The binder covered a long, mostly helical face of its target, a WXG100 family type VII secretion target protein from Micromonosporaceae. Aliphatic and aromatic side chains lined this face, with polar and charged groups among them and a loop at one end. The binder, an 80-residue miniprotein, laid two helices along it.

Target sequence: MSTTEVSPDGLRNSAGRLIGVVERTDALLGAFQGRLDSVGAPWGNDELGAAIADVYQGAHAMVMNCYSSNLDTIDDYAERLDAAAFLFEEADAESRAQASALLDSQGWTRP

Starting binder sequence: SSDSDDEKKKALLEMIKAELEALEEILKRLDEQQKEVVEELKKNGLEEDVEKINSSFNKSKREIRSFMSFLRGLRDYLSS

Folding the sequences together gives this model.
């Protein structure tokens, strides 16, 4: 009996689950941004308010970039899992055919 | 005016409170997503990529916690 092995359909299902993570997180990010937009800019335009706004906006942009970069990484893995599913199907069939041909050419026989 | 400054300070404190609550929710969601991604990688024999994914998520969480630390400091300053 074969031991546990990765299947193309399993890889595709996992890619779909990762896409789901990206989509749910993107919706969360959009809701977070919308909430911030509705609050406005309470710090005003005096010197203290301007200094706070500058630091806040910079730090907020950095957080959003890290979050977005994290989503890009997950999306890349989903694409790689889909590609792996295809390649495993093609490479496995080709490798078995090449191994059989090689063994036959060298006088070895494998079942 | 002092009264106008007090209203701006109160509004800013309310914004900081809301931001901290939102960032706590984001951190919880990142933990859940990290576990889900790691589980999917392990299920598909990609355990060698788990450390890369953990490093990416931990970096994002570290940046968010640093921003939250800044906001808490600002809150404390404004409340003093």
């Amino acid at each position: 009996m074969s031991t546990t092995e990765v299947s193309p359909d399993g890889l595709r299902n996992s890619a779909g689950r990762l896409i789901g993570v990206v989509e749910r997180t993107d919706a969360l990010l959009g809701a977070f941004q919308g909430r911030l937009d509705s609050v406005g800019a309470p710090w005003g335009n005096d010197e203290l308010g301007a200094a706070i706004a500058d630091v806040y906006q910079g730090a907020h942009a950095m957080v959003m970039n890290c979050y977005s970069s994290n989503l890009d990484t997950i999306d890349d893995y989903a694409e790689r899992l889909d590609a792996a599913a295809f390649l495993f199907e093609e490479a496995d069939a080709e490798s078995r055919a090449q191994a059989s041909a090689l063994l036959d050419s060298q006088g070895w026989t494998r079942p | 005016s002092s009264d106008s400054d007090d209203e701006k300070k109160k509004a800013l404190l309310e914004m900081i409170k809301a931001e901290l609550e939102a960032l706590e929710e984001i951190l919880k969601r990142l933990d859940e997503q990290q576990k889900e991604v790691v589980e999917e990688l392990k299920k598909n024999g990609l355990e060698e990529d788990v450390e890369k994914i953990n490093s990416s998520f931990n970096k994002s969480k570290r940046e968010i916690r640093s921003f939250m630390s800044f906001l808490r400091g600002l809150r404390d300053y404004l409340s003093s």

All structures and binding effects described here came from computation, not experiment. Each design made substitutions in the binder and was compared with the parent sequence, meaning the best one found up to that point.

## Design 1: L30I/D49F

The binder's Leu30, in the first helix, rested against target Tyr67, while its Asp49, in the second, lay against target Tyr77 and hydrogen-bonded to it. The design ranked worse and was dropped. The complex could not be modelled reliably, so there were no new contacts to interpret. Phenylalanine cannot make aspartate's hydrogen bond, but either substitution could have been responsible.

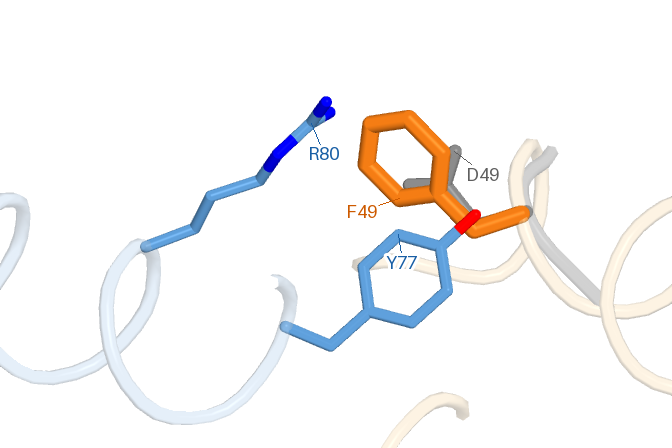
D49F beside target Tyr77 and Arg80, with the old side chain in gray, the new one in orange and target residues in blue. Throughout, dashed lines are the polar contacts of just the one model drawn; a bond that most other predictions lack is treated as absent in the text.

## Design 2: I26T/Q33L

In the first helix, Ile26 touched target Leu28, Phe32 and Tyr67, and Gln33 met target Val21 and Thr25, hydrogen-bonding to the latter. Predicted affinity was about the same, and the parent sequence stayed. Thr26 kept only Tyr67, while Leu33 kept both neighbors without the hydrogen bond. New contacts from binder Ser60 may have offset these losses.

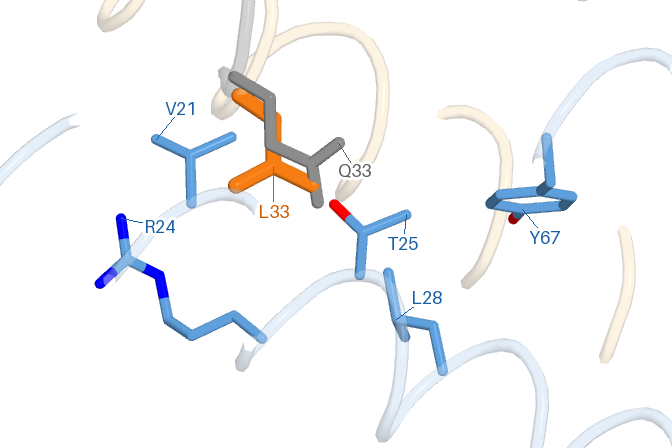
Q33L with target Val21, Arg24, Thr25, Leu28 and Tyr67.

## Design 3: N44F/G45M

Asn44, at the end of the binder's first helix, contacted target Leu11 and Leu81 and hydrogen-bonded to target Ser14. Gly45, in the binder's loop, had no lasting partner. The ranking hardly moved, so neither substitution was kept. Phe44 touched the same target residues, perhaps trading the hydrogen bond for nonpolar contact, and Met45 only grazed target Thr3.

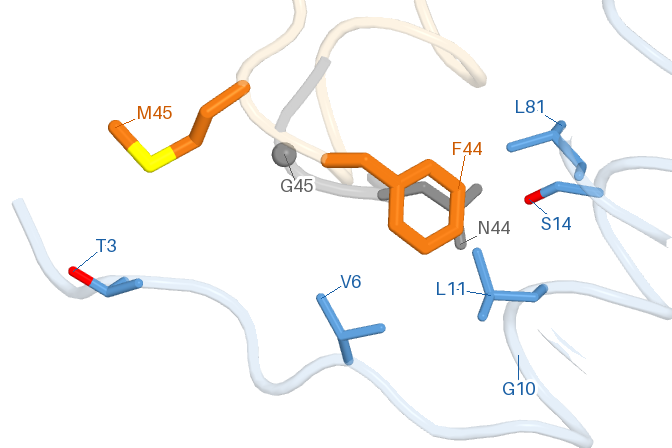
N44F/G45M with target Thr3, Val6, Gly10, Leu11, Ser14 and Leu81.

## Design 4: E63G/L74Y

Along the second helix, Glu63 leaned on target Cys66 and Leu74 on target Ile52. There was no clear predicted gain or loss, and the pair was set aside. Gly63 made only faint contact with target Met62 and Val63, while Tyr74 still reached Ile52. Both binder positions seemed tolerant, unless opposing effects cancelled.

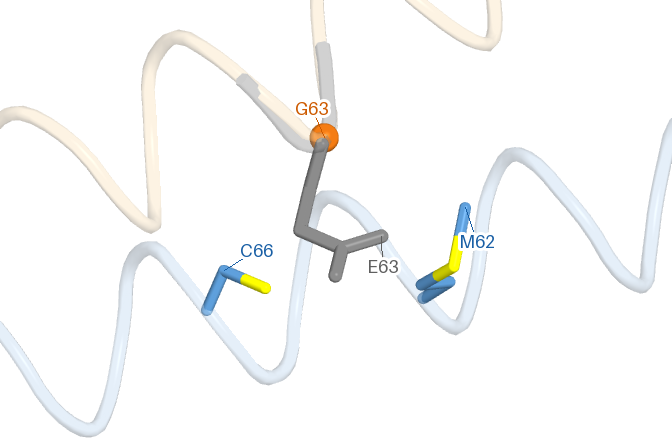
E63G near target Met62 and Cys66.

## Design 5: F70W

The binder's Phe70, in the second helix, sat against target Val55 and Tyr56. Tryptophan gave a predicted gain and entered the parent sequence. It had the same partners, so the likely advantage was a broader ring covering more of this hydrophobic patch. Elsewhere, binder Ser60 gained a hydrogen bond to target Asn70, which may also have helped.

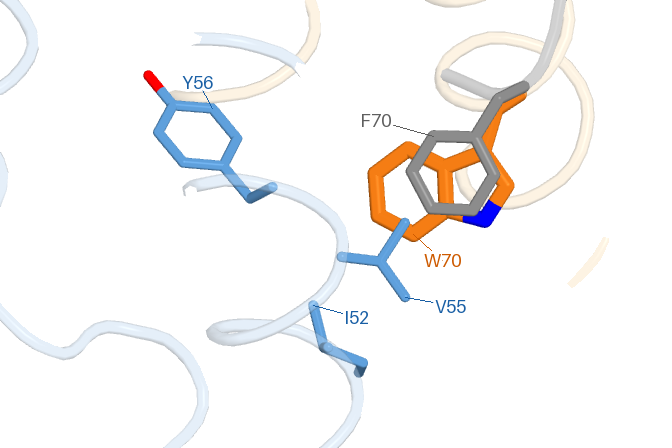
F70W against target Ile52, Val55 and Tyr56.

## Design 6: D49L/S60H

In the new parent sequence, Asp49 paired with target Arg80 as well as contacting and hydrogen-bonding to target Tyr77. Ser60, midway along the second helix, hydrogen-bonded to target Asn70 and the backbone of target Cys66. Predicted affinity was far lower, and the design was discarded.

Leu49 still touched Tyr77 but had neither the salt bridge nor the hydrogen bond. His60 kept the bond to Cys66 and pressed against Asn70 without bonding to it. Lost polar pairing and crowding by the histidine ring were both plausible causes, and could not be separated.

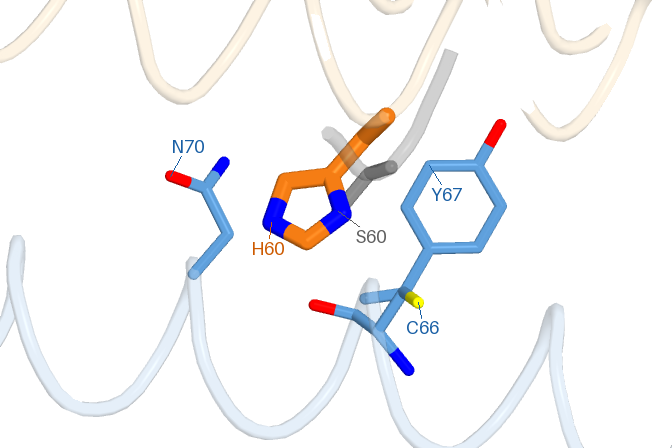
S60H among target Cys66, Tyr67 and Asn70.

## Design 7: A18V

Ala18, in the binder's first helix, met target Arg35 through a backbone hydrogen bond. With valine the design ranked about level and was not adopted. Val18 touched Arg35 and target Val39, but binder Leu23 lost contact with target Phe32, so the added bulk may simply have exchanged one contact for another.

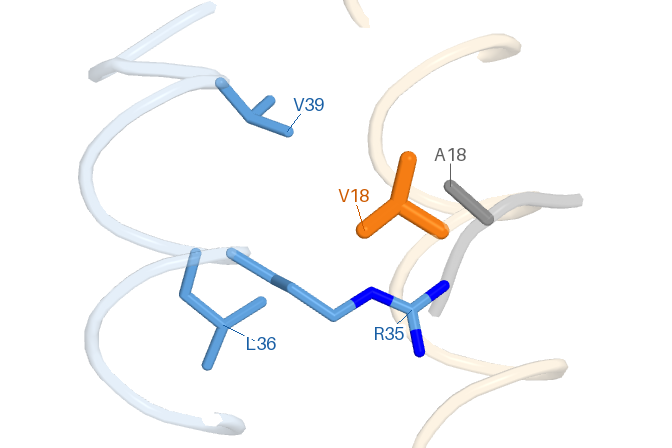
A18V beside target Arg35, Leu36 and Val39.

## Design 8: Q33M/S56T

The binder's Gln33 touched target Val21 and hydrogen-bonded to target Thr25, while Ser56, in the second helix, hydrogen-bonded to target Asn70. Predicted affinity was essentially unchanged, leaving the parent sequence in place. Met33 extended across target Val21, Thr25, Leu71 and Ile74, whereas Thr56 only brushed Asn70. Wider hydrophobic contact may have just repaid the lost hydrogen bonds.

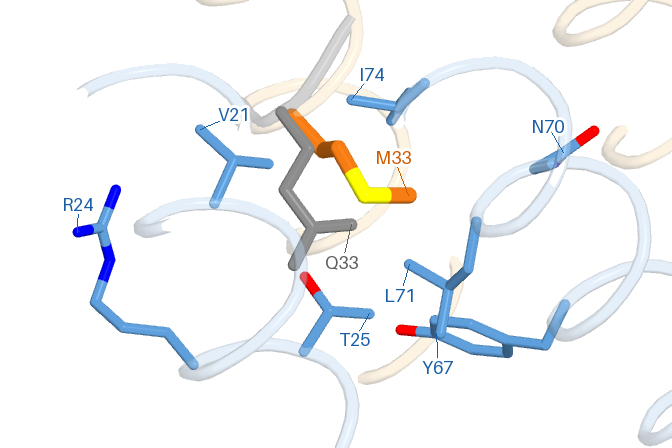
Q33M with target Val21, Thr25, Leu71, Ile74 and neighboring residues.

## Design 9: I26L/N58S

The binder's Ile26 lay against target Phe32 and Tyr67, and Asn58, in the second helix, had no consistent target contact. This design ranked better, and both substitutions were carried forward. Leu26 kept the same aromatic partners and Ser58 stayed off the interface, while binder Lys59 and Ile64 gained contact with target Cys66 and Tyr67, respectively. Leucine suits a helix better than beta-branched isoleucine and may have eased the fit, but its effect was not isolated.

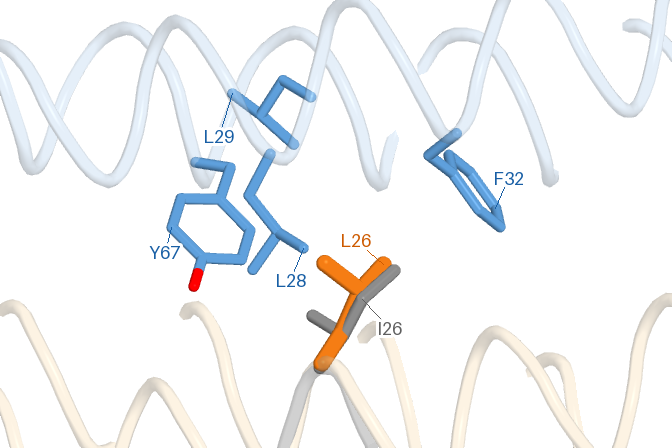
I26L with target Leu28, Leu29, Phe32 and Tyr67.

## Design 10: L41G

Late in the binder's first helix, Leu41 rested on target Tyr77. Glycine brought a large predicted loss and was rejected. Tyr77 now hydrogen-bonded to the binder backbone at positions 40 and 41 and touched binder Leu46, but lost its bond to binder Asp49. These replacements apparently could not make up for leucine's cover over the ring, and glycine may also have loosened the helix.

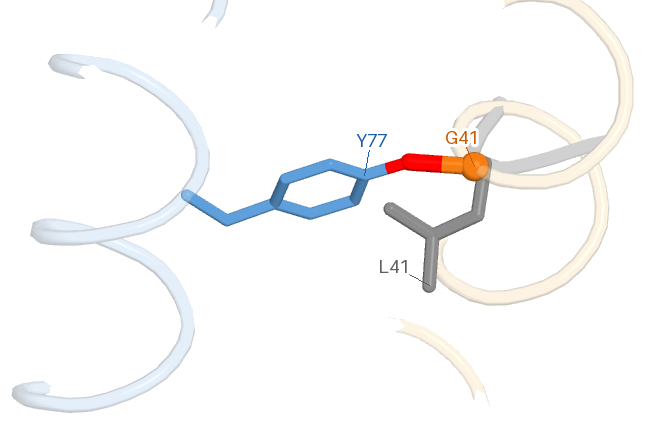
L41G next to target Tyr77.

## Design 11: F57I

Phe57, in the binder's second helix, contacted target Asn70 and Ile74. Predicted affinity was higher with isoleucine, which joined the parent sequence. Ile57 itself scarcely reached Asn70, so its own contacts did not explain the result. Elsewhere, binder Glu19 and Ser60 gained hydrogen bonds to target His60 and Asn70, respectively, and binder Trp70 reached target Ile52. Removing the bulky ring perhaps let the helices settle more closely.

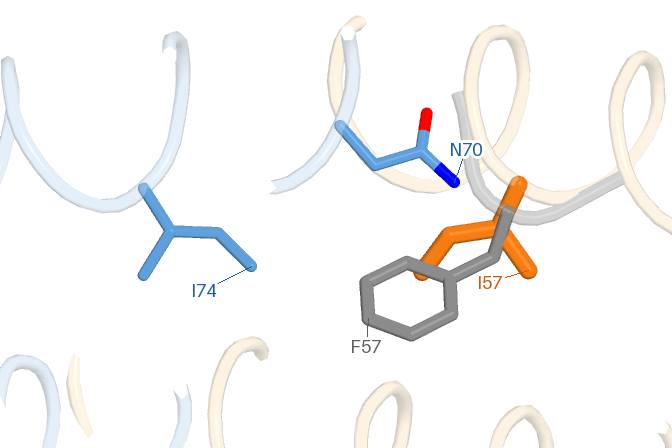
F57I near target Asn70 and Ile74.

## Design 12: F67H

The binder's Phe67, in the second helix, nestled among target Tyr56, Ala59, His60 and Val63. The histidine design ranked worse and went no further. His67 kept only Tyr56 and Ala59, and nearby binder Trp70 lost target Ile52. A smaller, more polar ring probably filled this largely nonpolar site less well.

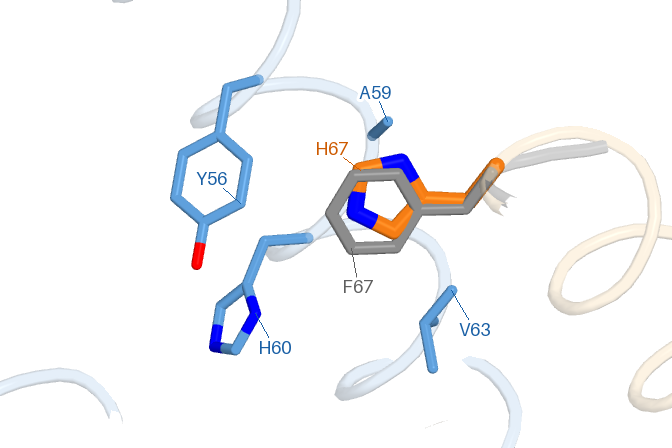
F67H with target Tyr56, Ala59, His60 and Val63.

## Design 13: I53L

In this parent sequence, Ile53 of the second helix touched target Thr73. Leucine made little difference to predicted affinity and was not retained. Leu53 contacted target Tyr77 instead, suggesting that an aliphatic side chain of this size could serve against either neighbor.

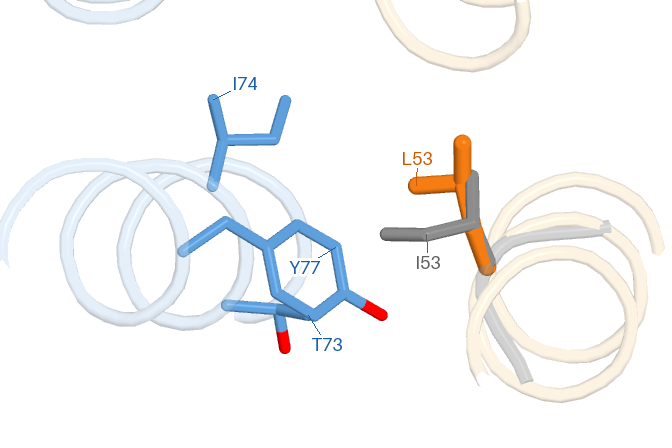
I53L with target Thr73, Ile74 and Tyr77.

## Design 14: I53V/L74V

Valine replaced both Ile53, which touched target Thr73, and Leu74, which touched target Ile52. The result was a predicted loss, so the parent sequence stood. Val53 only just reached target Tyr77, and Val74 made marginal contact with Ile52. Since leucine at 53 and tyrosine at 74 had been tolerated, insufficient reach was a likely cause, at one position or both.

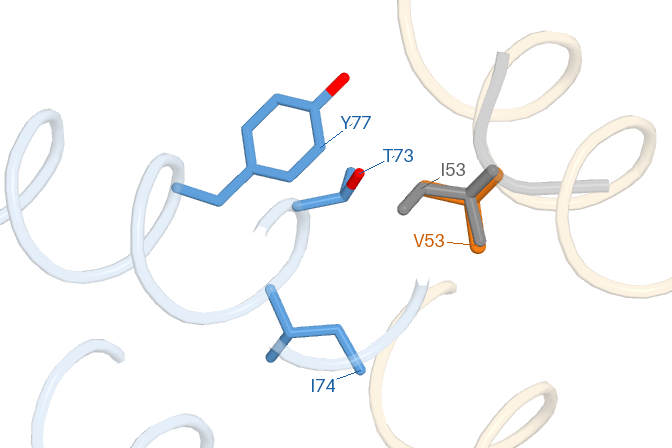
I53V with target Thr73, Ile74 and Tyr77.

## Design 15: L30A/N44H

The binder's Leu30 lay against target Tyr67, while its Asn44 touched target Leu11 and Leu81 and hydrogen-bonded to target Ser14. Together the substitutions gave higher predicted affinity, and both were kept.

Ala30 still touched Tyr67 and added a backbone hydrogen bond to it, possibly because the small side chain let the tyrosine approach. His44 contacted all of asparagine's partners and preserved the bond to Ser14, offering a ring as Phe44 had while remaining polar. Either change, or both, could have supplied the gain.

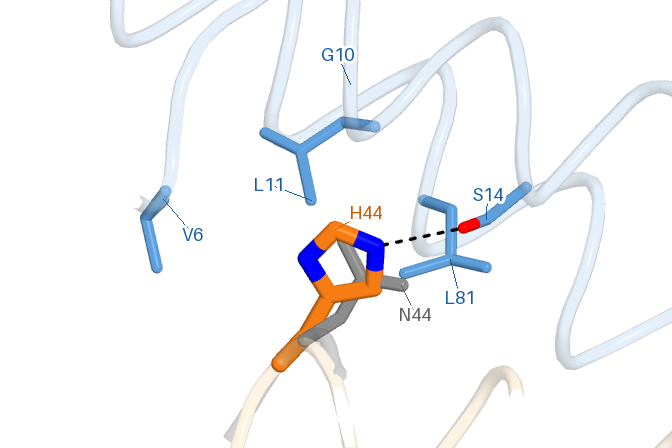
N44H with target Val6, Gly10, Leu11, Ser14 and Leu81.

## Design 16: M15L

Met15, early in the binder's first helix, sat among target Val39, Pro42, Trp43 and Tyr56. Leucine ranked about equally, and methionine stayed. Leu15 reached the same residues, which suggested that this site accepted either hydrophobic side chain of similar size.

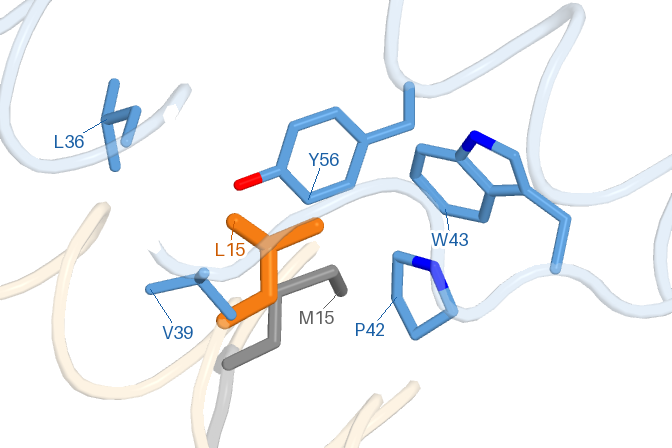
M15L with target Leu36, Val39, Pro42, Trp43 and Tyr56.

## Design 17: W70V

The binder's Trp70 by now spanned target Ile52, Val55 and Tyr56. Predicted affinity was lower with valine, so tryptophan remained. Val70 retained only a glancing contact with Val55, and binder Glu19 lost its hydrogen bond to target His60. Taken with the earlier move from phenylalanine to tryptophan, this suggested that the patch rewarded a broad aromatic surface.

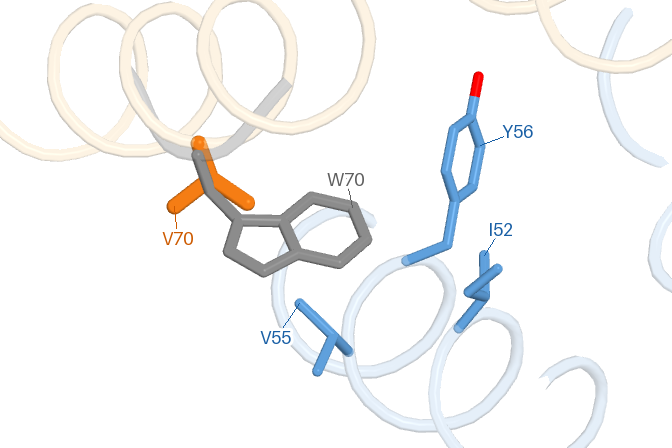
W70V against target Ile52, Val55 and Tyr56.

## Design 18: S60T

The binder's Ser60 hydrogen-bonded to target Asn70 and the backbone of target Cys66. Threonine ranked better and was adopted. Thr60 kept both bonds and added nonpolar contact with Cys66 and target Tyr67. Its methyl group probably filled spare room while leaving the hydroxyl in place, a combination that histidine had not offered.

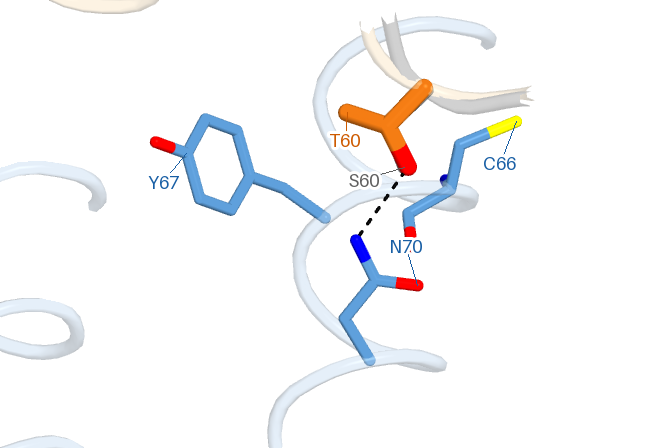
S60T among target Cys66, Tyr67 and Asn70.

## The final design

Design 18 was the best overall and ranked far better than the start, with a confidently predicted interface. It carried I26L/L30A/N44H/F57I/N58S/S60T/F70W.

Final binder sequence: SSDSDDEKKKALLEMIKAELEALEELLKRADEQQKEVVEELKKHGLEEDVEKINSSISKTKREIRSFMSWLRGLRDYLSS

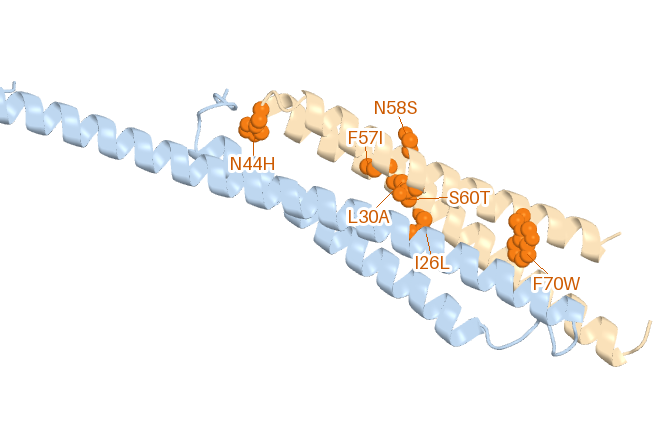
The whole final complex, with the target in pale blue, the binder in pale orange and side chains that differ from the start as orange spheres.

## What this target wants from a binder

The predictions favored large hydrophobic side chains at both ends of the interface. At one end, these were binder Trp70 over target Ile52, Val55 and Tyr56, binder Phe67 beside it, and methionine or leucine at binder position 15 by target Trp43. At the other, binder Leu41 covered target Tyr77. Glycine at 41, histidine at 67 and valine at 70 each lowered predicted affinity, as did shortening positions 53 and 74 together.

In the middle, the predictions favored compact side chains: isoleucine over phenylalanine at binder position 57, and threonine at 60 to hydrogen-bond with target Asn70 and the Cys66 backbone. Binder Leu26 and Ala30 near target Tyr67, and binder His44 by target Ser14, also belonged to better designs, though each arrived with a second substitution.

Binder Asp49, paired with target Arg80 and Tyr77, appeared worth keeping: both designs that made it hydrophobic ranked worse, although neither changed it alone. Binder Glu19, Glu36 and Glu40 formed modelled salt bridges with target Arg35, Arg24 and Arg17, respectively, but were never varied. Extra nonpolar contact from binder positions 18 and 33 brought no evident benefit. Overall, the predictions favored covering the hydrophobic patches at the ends, avoiding bulk in the center, and preserving the polar pairings around binder positions 49 and 60.